Engineer: The target is a bacterial regulatory protein of the ArsR family, from Pseudomonadota.

Its sequence is: MKLANIIDFQKALGDETRIRILMVIYQHQLCLCHLAHIFKLANSTLSKHLDILRRNGFIHKRKQGRFHYFYFNSAYQQQLNWLFDILADDEIIQSDQKLVKQLIAQELEHLPEIHAKENIL

The starting design, a 94-residue minibinder, is: DEAEEALDELEEETTAGLGPRKRLRQLFNIFFGFFILFNHLLFNVREAVKIGSKKALKEAKEDLESMKTVAKLMKLIFKRMKKTLKEVIKEANN

Modelled complex:
Amino acid sequence: MKLANIIDFQKALGDETRIRILMVIYQHQLCLCHLAHIFKLANSTLSKHLDILRRNGFIHKRKQGRFHYFYFNSAYQQQLNWLFDILADDEIIQSDQKLVKQLIAQELEHLPEIHAKENIL
Amino acid sequence: DEAEEALDELEEETTAGLGPRKRLRQLFNIFFGFFILFNHLLFNVREAVKIGSKKALKEAKEDLESMKTVAKLMKLIFKRMKKTLKEVIKEANN
């Protein structure tokens, strides 16, 4: 890699908010509204983070129905498995995971037939 | 050199005007970004050795050179983390 690309890679992932986003979408495909709720960020701020991750190839976006969902690039599956394992005891990461699980449970309770087949929010 | 200059620019960009505690937090974030890249490159080298093709081994050689550059950057950041931690300790003792 050229030095500039090394620095760009570091800039994309050397950010606490972007690591938290990545660890959340590592386990669940989520829309912008779900991510905004979890992180309590304005949509414009969150979109900037997501664009940085997308531009650097760490995440993808797909359309399902009227919603756009974000999911990780499966080429990084082993690296994300490793990253999740080393962050497993981090209190902030654990808190984020609990909030995602609560959000999924609420969505399945209200609209179980829509989500049950695809395990998505 | 170029690596140290690039790091100086990155550090100034991310830590200018911050107190020692917030500066240290940013240095941890910078270090972690390089640490993730180092491990990503290591995964690629290990997979390329398993494949063993001429193309895969050429790419592994290039990734090892990149890992050397990343290791240098991590060492430089670690030195700055140590210096900044001494400042945090000093501030806490006042």
């Amino acid at each position: 890699m050229k030095l500039a690309n090394i620095i760009d890679f570091q800039k994309a992932l050397g950010d606490e908010t972007r690591i938290r986003i990545l660890m959340v979408i590592y386990q669940h495909q989520l829309c912008l509204c779900h991510l905004a709720h979890i992180f309590k960020l304005a949509n414009s701020t969150l979109s900037k983070h997501l664009d940085i991750l997308r531009r650097n190839g760490f995440i993808h976006k797909r359309k399902q129905g009227r919603f756009h969902y974000f999911y990780f690039n499966s080429a990084y599956q082993q690296q994300l498995n490793w990253l999740f394992d080393i962050l497993a005891d981090d209190e902030i990461i654990q808190s984020d995971q609990k909030l995602v699980k609560q959000l999924i449970a609420q969505e399945l309770e209200h609209l179980p037939e829509i989500h049950a087949k695809e395990n998505i929010l | 050199d170029e690596a140290e200059e690039a790091l100086d620019e990155l550090e100034e960009e991310t830590t200018a005007g911050l107190g020692p505690r917030k500066r240290l937090r940013q240095l941890f974030n910078i270090f972690f970004g390089f640490f993730i890249l180092f491990n990503h490159l290591l995964f690629n080298v290990r997979e390329a050795v398993k494949i063993g093709s001429k193309k895969a081994l050429k790419e592994a050689k290039e990734d090892l050179e990149s890992m050397k550059t990343v290791a240098k950057l991590m060492k430089l950041i670690f030195k700055r983390m140590k210096k900044t931690l001494k400042e945090v300790i000093k501030e806490a003792n006042n």

What does the site look like?

Analyst: It is mostly helical, with a hydrophobic patch that includes target Leu3, Ile6, Ile7, Phe9, Leu13, Trp82 and Leu83, plus charged Lys11 and Glu16. All structures and binding effects here are computed, not measured.

Engineer: Each trial builds on the best design so far, the working design. Binder Asn29 grazes target Gln10, Gly14 and Glu16, while binder Ile30 rests against Gln10. If we make N29G+I30N, do we lose affinity?

Analyst: Yes, predicted affinity falls sharply, and no reliable bound structure emerges. Glycine may destabilize the second helix and asparagine sacrifices hydrophobic surface, but their effects can't be separated.

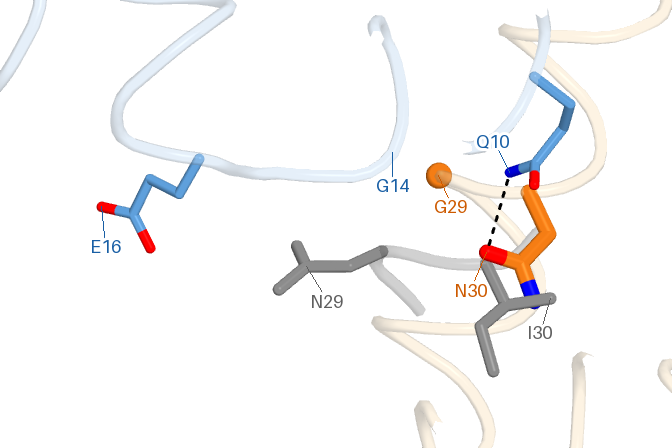
N29G+I30N near target Gln10, Gly14 and Glu16, with old side chains gray, new ones orange and target residues blue. Each close-up shows one of several predicted models, with close polar atoms joined by dashes; the text follows the consensus of the predictions, so the two can differ.

Engineer: Leu10, in the binder's first helix, lies against target Lys11. Is the L10V variant worse at binding than the working design?

Analyst: No, it's predicted to be better, and becomes the working design. Val10 meets target Ile7 instead, plausibly a better partner for a small hydrophobic side chain. Contacts also shift along the binder's second helix, so the cause may not be purely local.

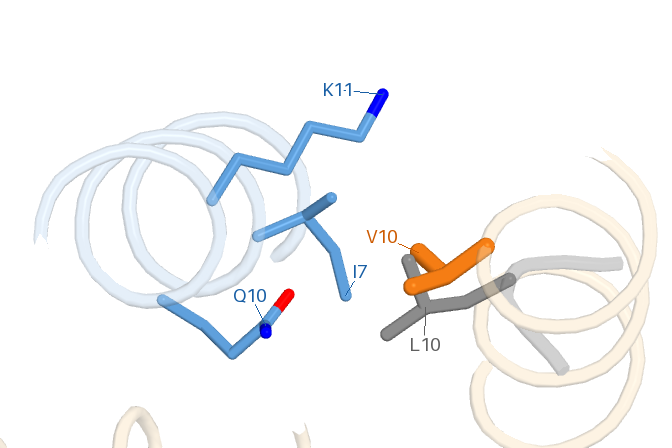
L10V beside target Ile7, Gln10 and Lys11.

Engineer: Binder Ala3 just brushes target Leu3, and binder Ala48, in the second helix, has no stable target contact. How does A3L+A48G change affinity?

Analyst: It probably raises it, by the predictions, so both replacements carry forward. The new leucine nestles against target Leu3, while Gly48 stays unengaged. Added hydrophobic contact is the likelier explanation, though neither replacement is tested alone.

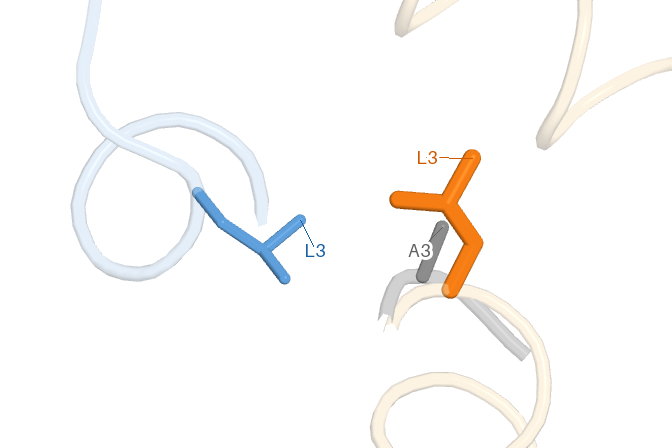
A3L beside the target's Leu3.

Engineer: Phe35, in the binder's second helix, leans on target Trp82. What's F35I likely to do to binding?

Analyst: It's expected to diminish it greatly, so Phe35 stays. Isoleucine hardly reaches Trp82, suggesting the broad aromatic ring matters. The salt bridge from binder Arg25 to target Glu16 also disappears.

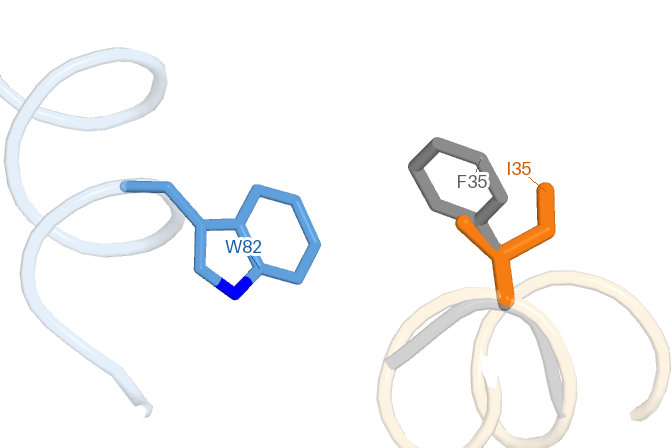
F35I beside target Trp82.

Engineer: Glu13, in the binder's first helix, forms a salt bridge with target Lys11. Does binding rise after E13R?

Analyst: No, predicted binding falls steeply, so Glu13 stays. The complex can't be modelled with confidence, but arginine presumably turns attraction to the lysine into repulsion.

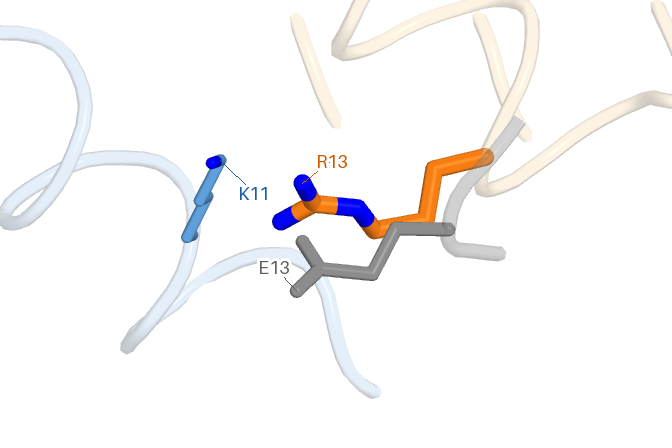
E13R beside target Lys11.

Engineer: Neither Gln26 nor Val49, both in the binder's second helix, consistently touches the target. If we introduce Q26K+V49I, should we expect improvement?

Analyst: No, expect no meaningful change, and the working design stands. The new side chains also lack lasting target contacts, which probably explains it.

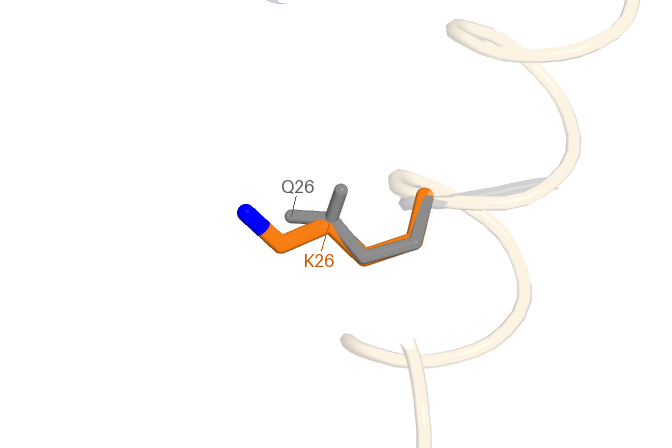
Q26K, with no target residue close enough to draw.

Engineer: In the first helix, binder Leu3 contacts target Leu3, and binder Ala6 contacts target Ile7. If we make L3Y+A6Y, do we lose affinity?

Analyst: Yes, computed affinity drops heavily, so neither is kept. There's no trustworthy pose to inspect. Tyrosine may be too bulky where alanine fits, but either replacement could be responsible.

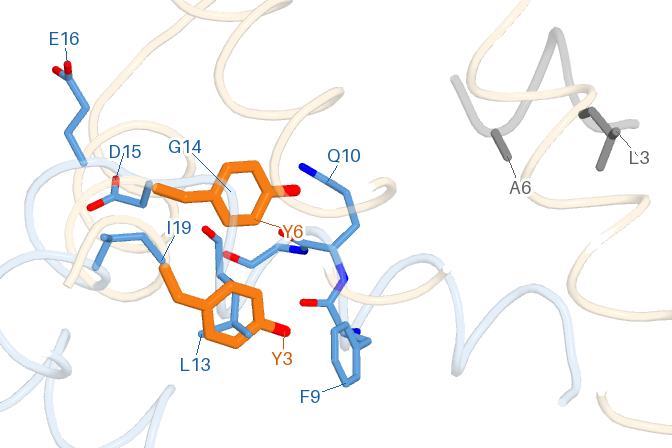
L3Y+A6Y laid onto the earlier design's pose, with target residues including Phe9, Gln10, Lys11 and Leu13.

Engineer: Arg25, in the binder's second helix, pairs with target Glu16. Is R25E worse at binding than the working design?

Analyst: Yes, it's predicted to be far worse, and is dropped. Glu25 holds no steady contact with the target. The likely cost is the salt bridge, perhaps compounded by repulsion between the glutamates.

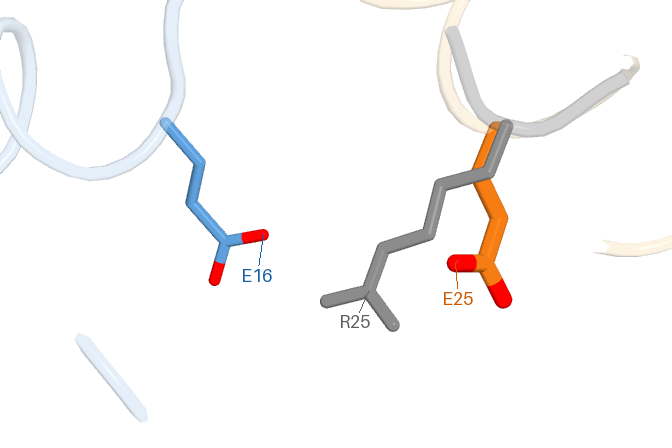
R25E near target Glu16.

Engineer: In that helix, Gly33 lightly touches target Phe9, Gln10, Leu13 and Gly14. Binder Ile36 sits among target Phe9, Leu13, Trp82 and Leu83. How does G33F+I36V change affinity?

Analyst: It's predicted to lower it substantially, so neither stays. No dependable bound arrangement appears. Phenylalanine may crowd a close approach that glycine allows, while valine may underfill the hydrophobic patch.

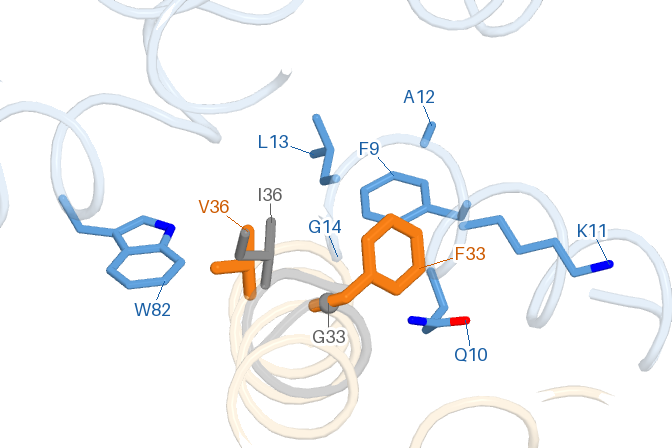
G33F+I36V laid onto the earlier design's pose, with target residues including Phe9, Gln10, Leu13, Gly14 and Trp82.

Engineer: Glu2, at the start of the binder's first helix, lies against target Leu3. What's E2F likely to do to binding?

Analyst: Modelled binding diminishes greatly, so Glu2 remains. Phe2 finds no stable target partner, and binder Ala6 loses target Ile7. Glutamate near a helix's start often stabilizes it, so the replacement may unsettle this segment.

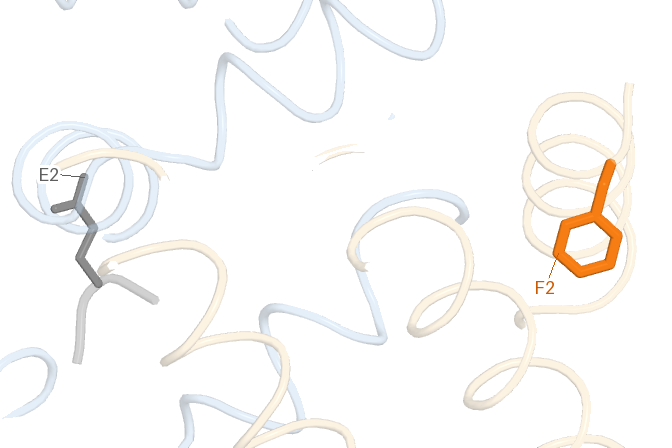
E2F with the old binder laid onto the new pose and no target residue close enough to draw.

Engineer: Take binder Glu2 again, on target Leu3, together with binder Ile36 in its hydrophobic patch. Does binding rise after E2L+I36Y?

Analyst: No, predicted binding falls a long way, and both are discarded. Leu2 only skims target Leu3. Tyr36 trades target Phe9 for Ile19, and binder Phe32 loses target Leu83. The larger ring may disturb its neighbours, but losing Glu2 could also hurt.

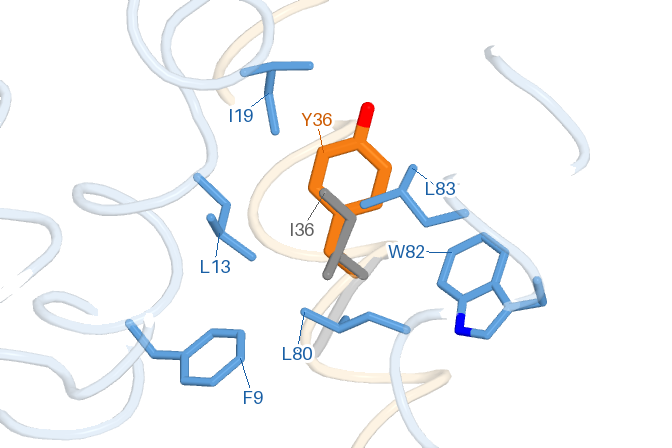
I36Y among target Phe9, Leu13, Ile19, Leu80, Trp82 and Leu83.

Engineer: Binder Phe32 contacts target Leu83, while Leu73, in the binder's third helix, grazes target Leu3 and Ile6. Should we expect F32Y+L73F to improve the binder?

Analyst: No, expect a decline, so the working design stands. Tyr32 retains Leu83, and Phe73 presses against target Leu3, Ile6 and Ile7, but binder Leu3 loses target Leu3. The new ring may displace that leucine, or tyrosine's hydroxyl may suit its surroundings poorly.

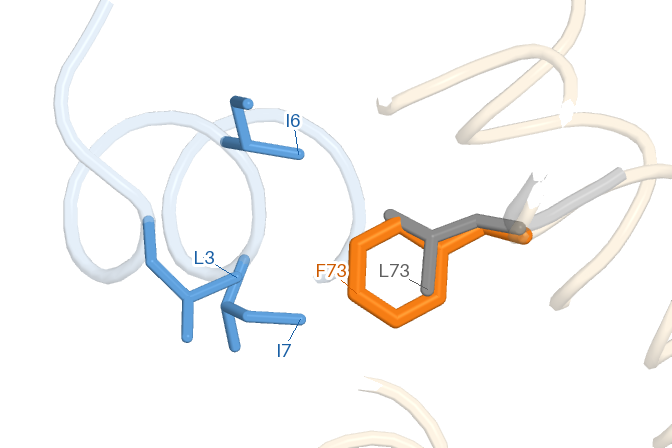
L73F beside target Leu3, Ile6 and Ile7.

Engineer: Back to binder Glu13 and its salt bridge with target Lys11. If we make E13L, do we lose affinity?

Analyst: Yes, predicted affinity falls sharply, so glutamate stays. Leucine scarcely touches Lys11 and can't pair with its charge, suggesting that losing the attraction is costly even without adding repulsion.

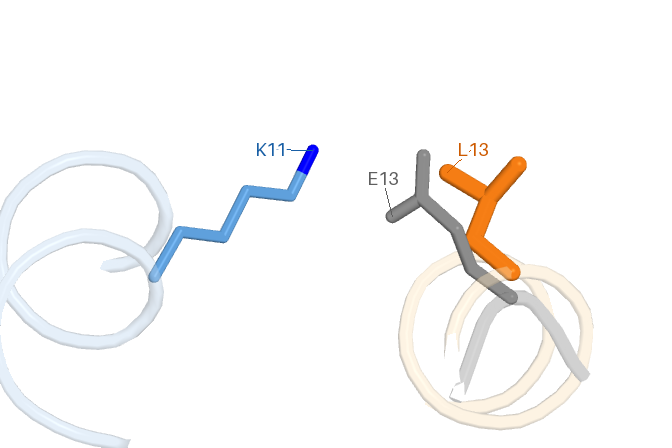
E13L beside target Lys11.

Engineer: Binder Glu13 pairs with target Lys11, and binder Phe35 rests on target Trp82. Is E13D+F35G worse at binding than the working design?

Analyst: Yes, far worse in the predictions, so it's set aside. Asp13 preserves the salt bridge, but Gly35 hardly touches Trp82. Given F35I, the missing ring is the likelier cause, though aspartate isn't shown to be harmless.

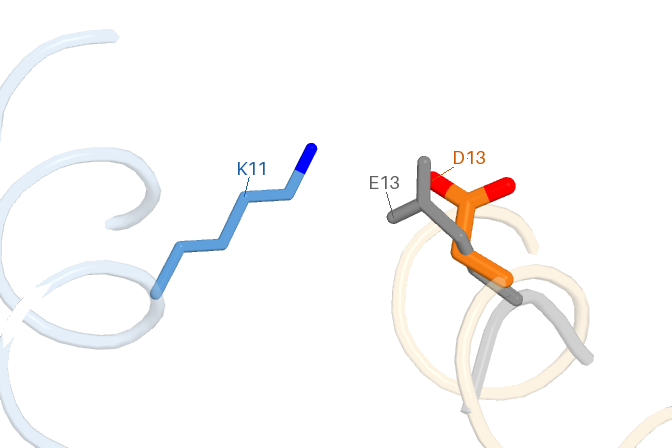
E13D beside target Lys11.

Engineer: Binder Arg25 still forms its salt bridge with target Glu16. How does R25L change affinity?

Analyst: It's expected to lower it greatly, so Arg25 stays. Leu25 makes no lasting target contact. With neutral and acidic replacements both faring badly, the positive charge probably matters.

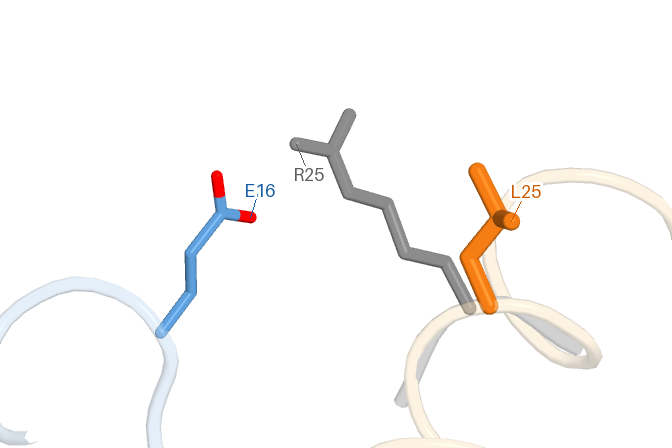
R25L near target Glu16.

Engineer: In the binder's second helix, Asn39 contacts target Trp82, and His40 contacts target Phe9, Tyr76 and Gln79. What's N39K+H40W likely to do to binding?

Analyst: It's predicted to enhance it, and both join the working design. Lys39 still lies against Trp82. Trp40 keeps histidine's partners and adds target Phe58 and Leu80, while binder Asn44 gains a hydrogen bond to target Gln79. The larger ring plausibly fills hydrophobic space, though lysine may contribute too.

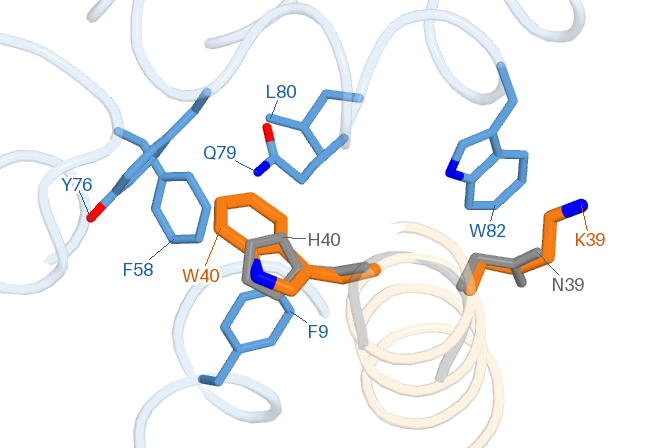
N39K+H40W among target Phe9, Phe58, Tyr76, Gln79, Leu80 and Trp82.

Engineer: Binder Val10 meets target Ile7, and binder Ile36 meets target Phe9, Leu13, Trp82 and Leu83. Does binding rise after V10M+I36Y?

Analyst: No, computed binding falls steeply, so neither is kept. Met10 retains Ile7, but Tyr36 again swaps target Phe9 for Ile19. Binder Ala6, Ile30 and Phe32 lose target Ile7, Gln10 and Leu83, respectively. The recurring pattern suggests tyrosine fits poorly, although it's never tested alone.

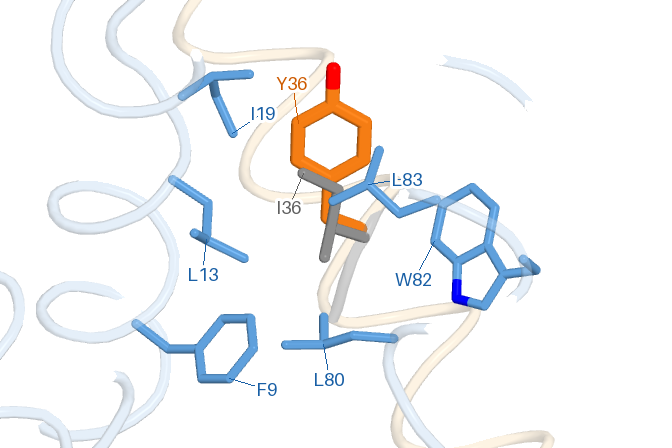
I36Y with target Phe9, Leu13, Ile19, Leu80, Trp82 and Leu83.

Engineer: Which design comes out best overall?

Analyst: The one carrying A3L+L10V+N39K+H40W+A48G. It's predicted to bind far better than the start, with a confidently modelled interface.

Its sequence is: DELEEALDEVEEETTAGLGPRKRLRQLFNIFFGFFILFKWLLFNVREGVKIGSKKALKEAKEDLESMKTVAKLMKLIFKRMKKTLKEVIKEANN

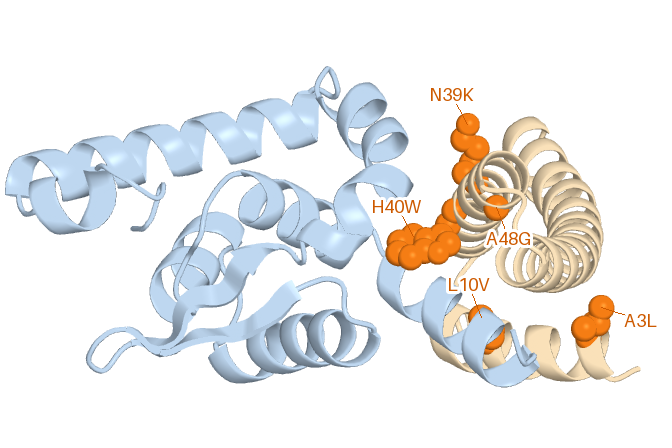
The final complex, with the target pale blue, the binder pale orange and side chains that differ from the start as orange spheres.

Engineer: What does this target want from a binder?

Analyst: The predictions favor a hydrophobic face supported by two salt bridges: acidic binder Glu13 with target Lys11, and basic binder Arg25 with target Glu16. On the binder's second helix, they favor aromatic Phe35 against target Trp82 and, judging from paired replacements, aliphatic Ile36 against target Phe9 and a large Trp40 ring reaching target Phe58 and Leu80. Binder Phe34 and Leu37 also sit in the interface but are untested. On the first helix, they favor keeping Glu2, with compact Val10 against target Ile7 and probably leucine at position 3.

They argue against neutralizing or reversing either bridging charge, or removing the ring at binder position 35. Less certainly, they disfavor bulky rings at positions 6, 33 and 36, and glycine at 29 combined with asparagine at 30. Extra bulk appears to help only where the target has room for it.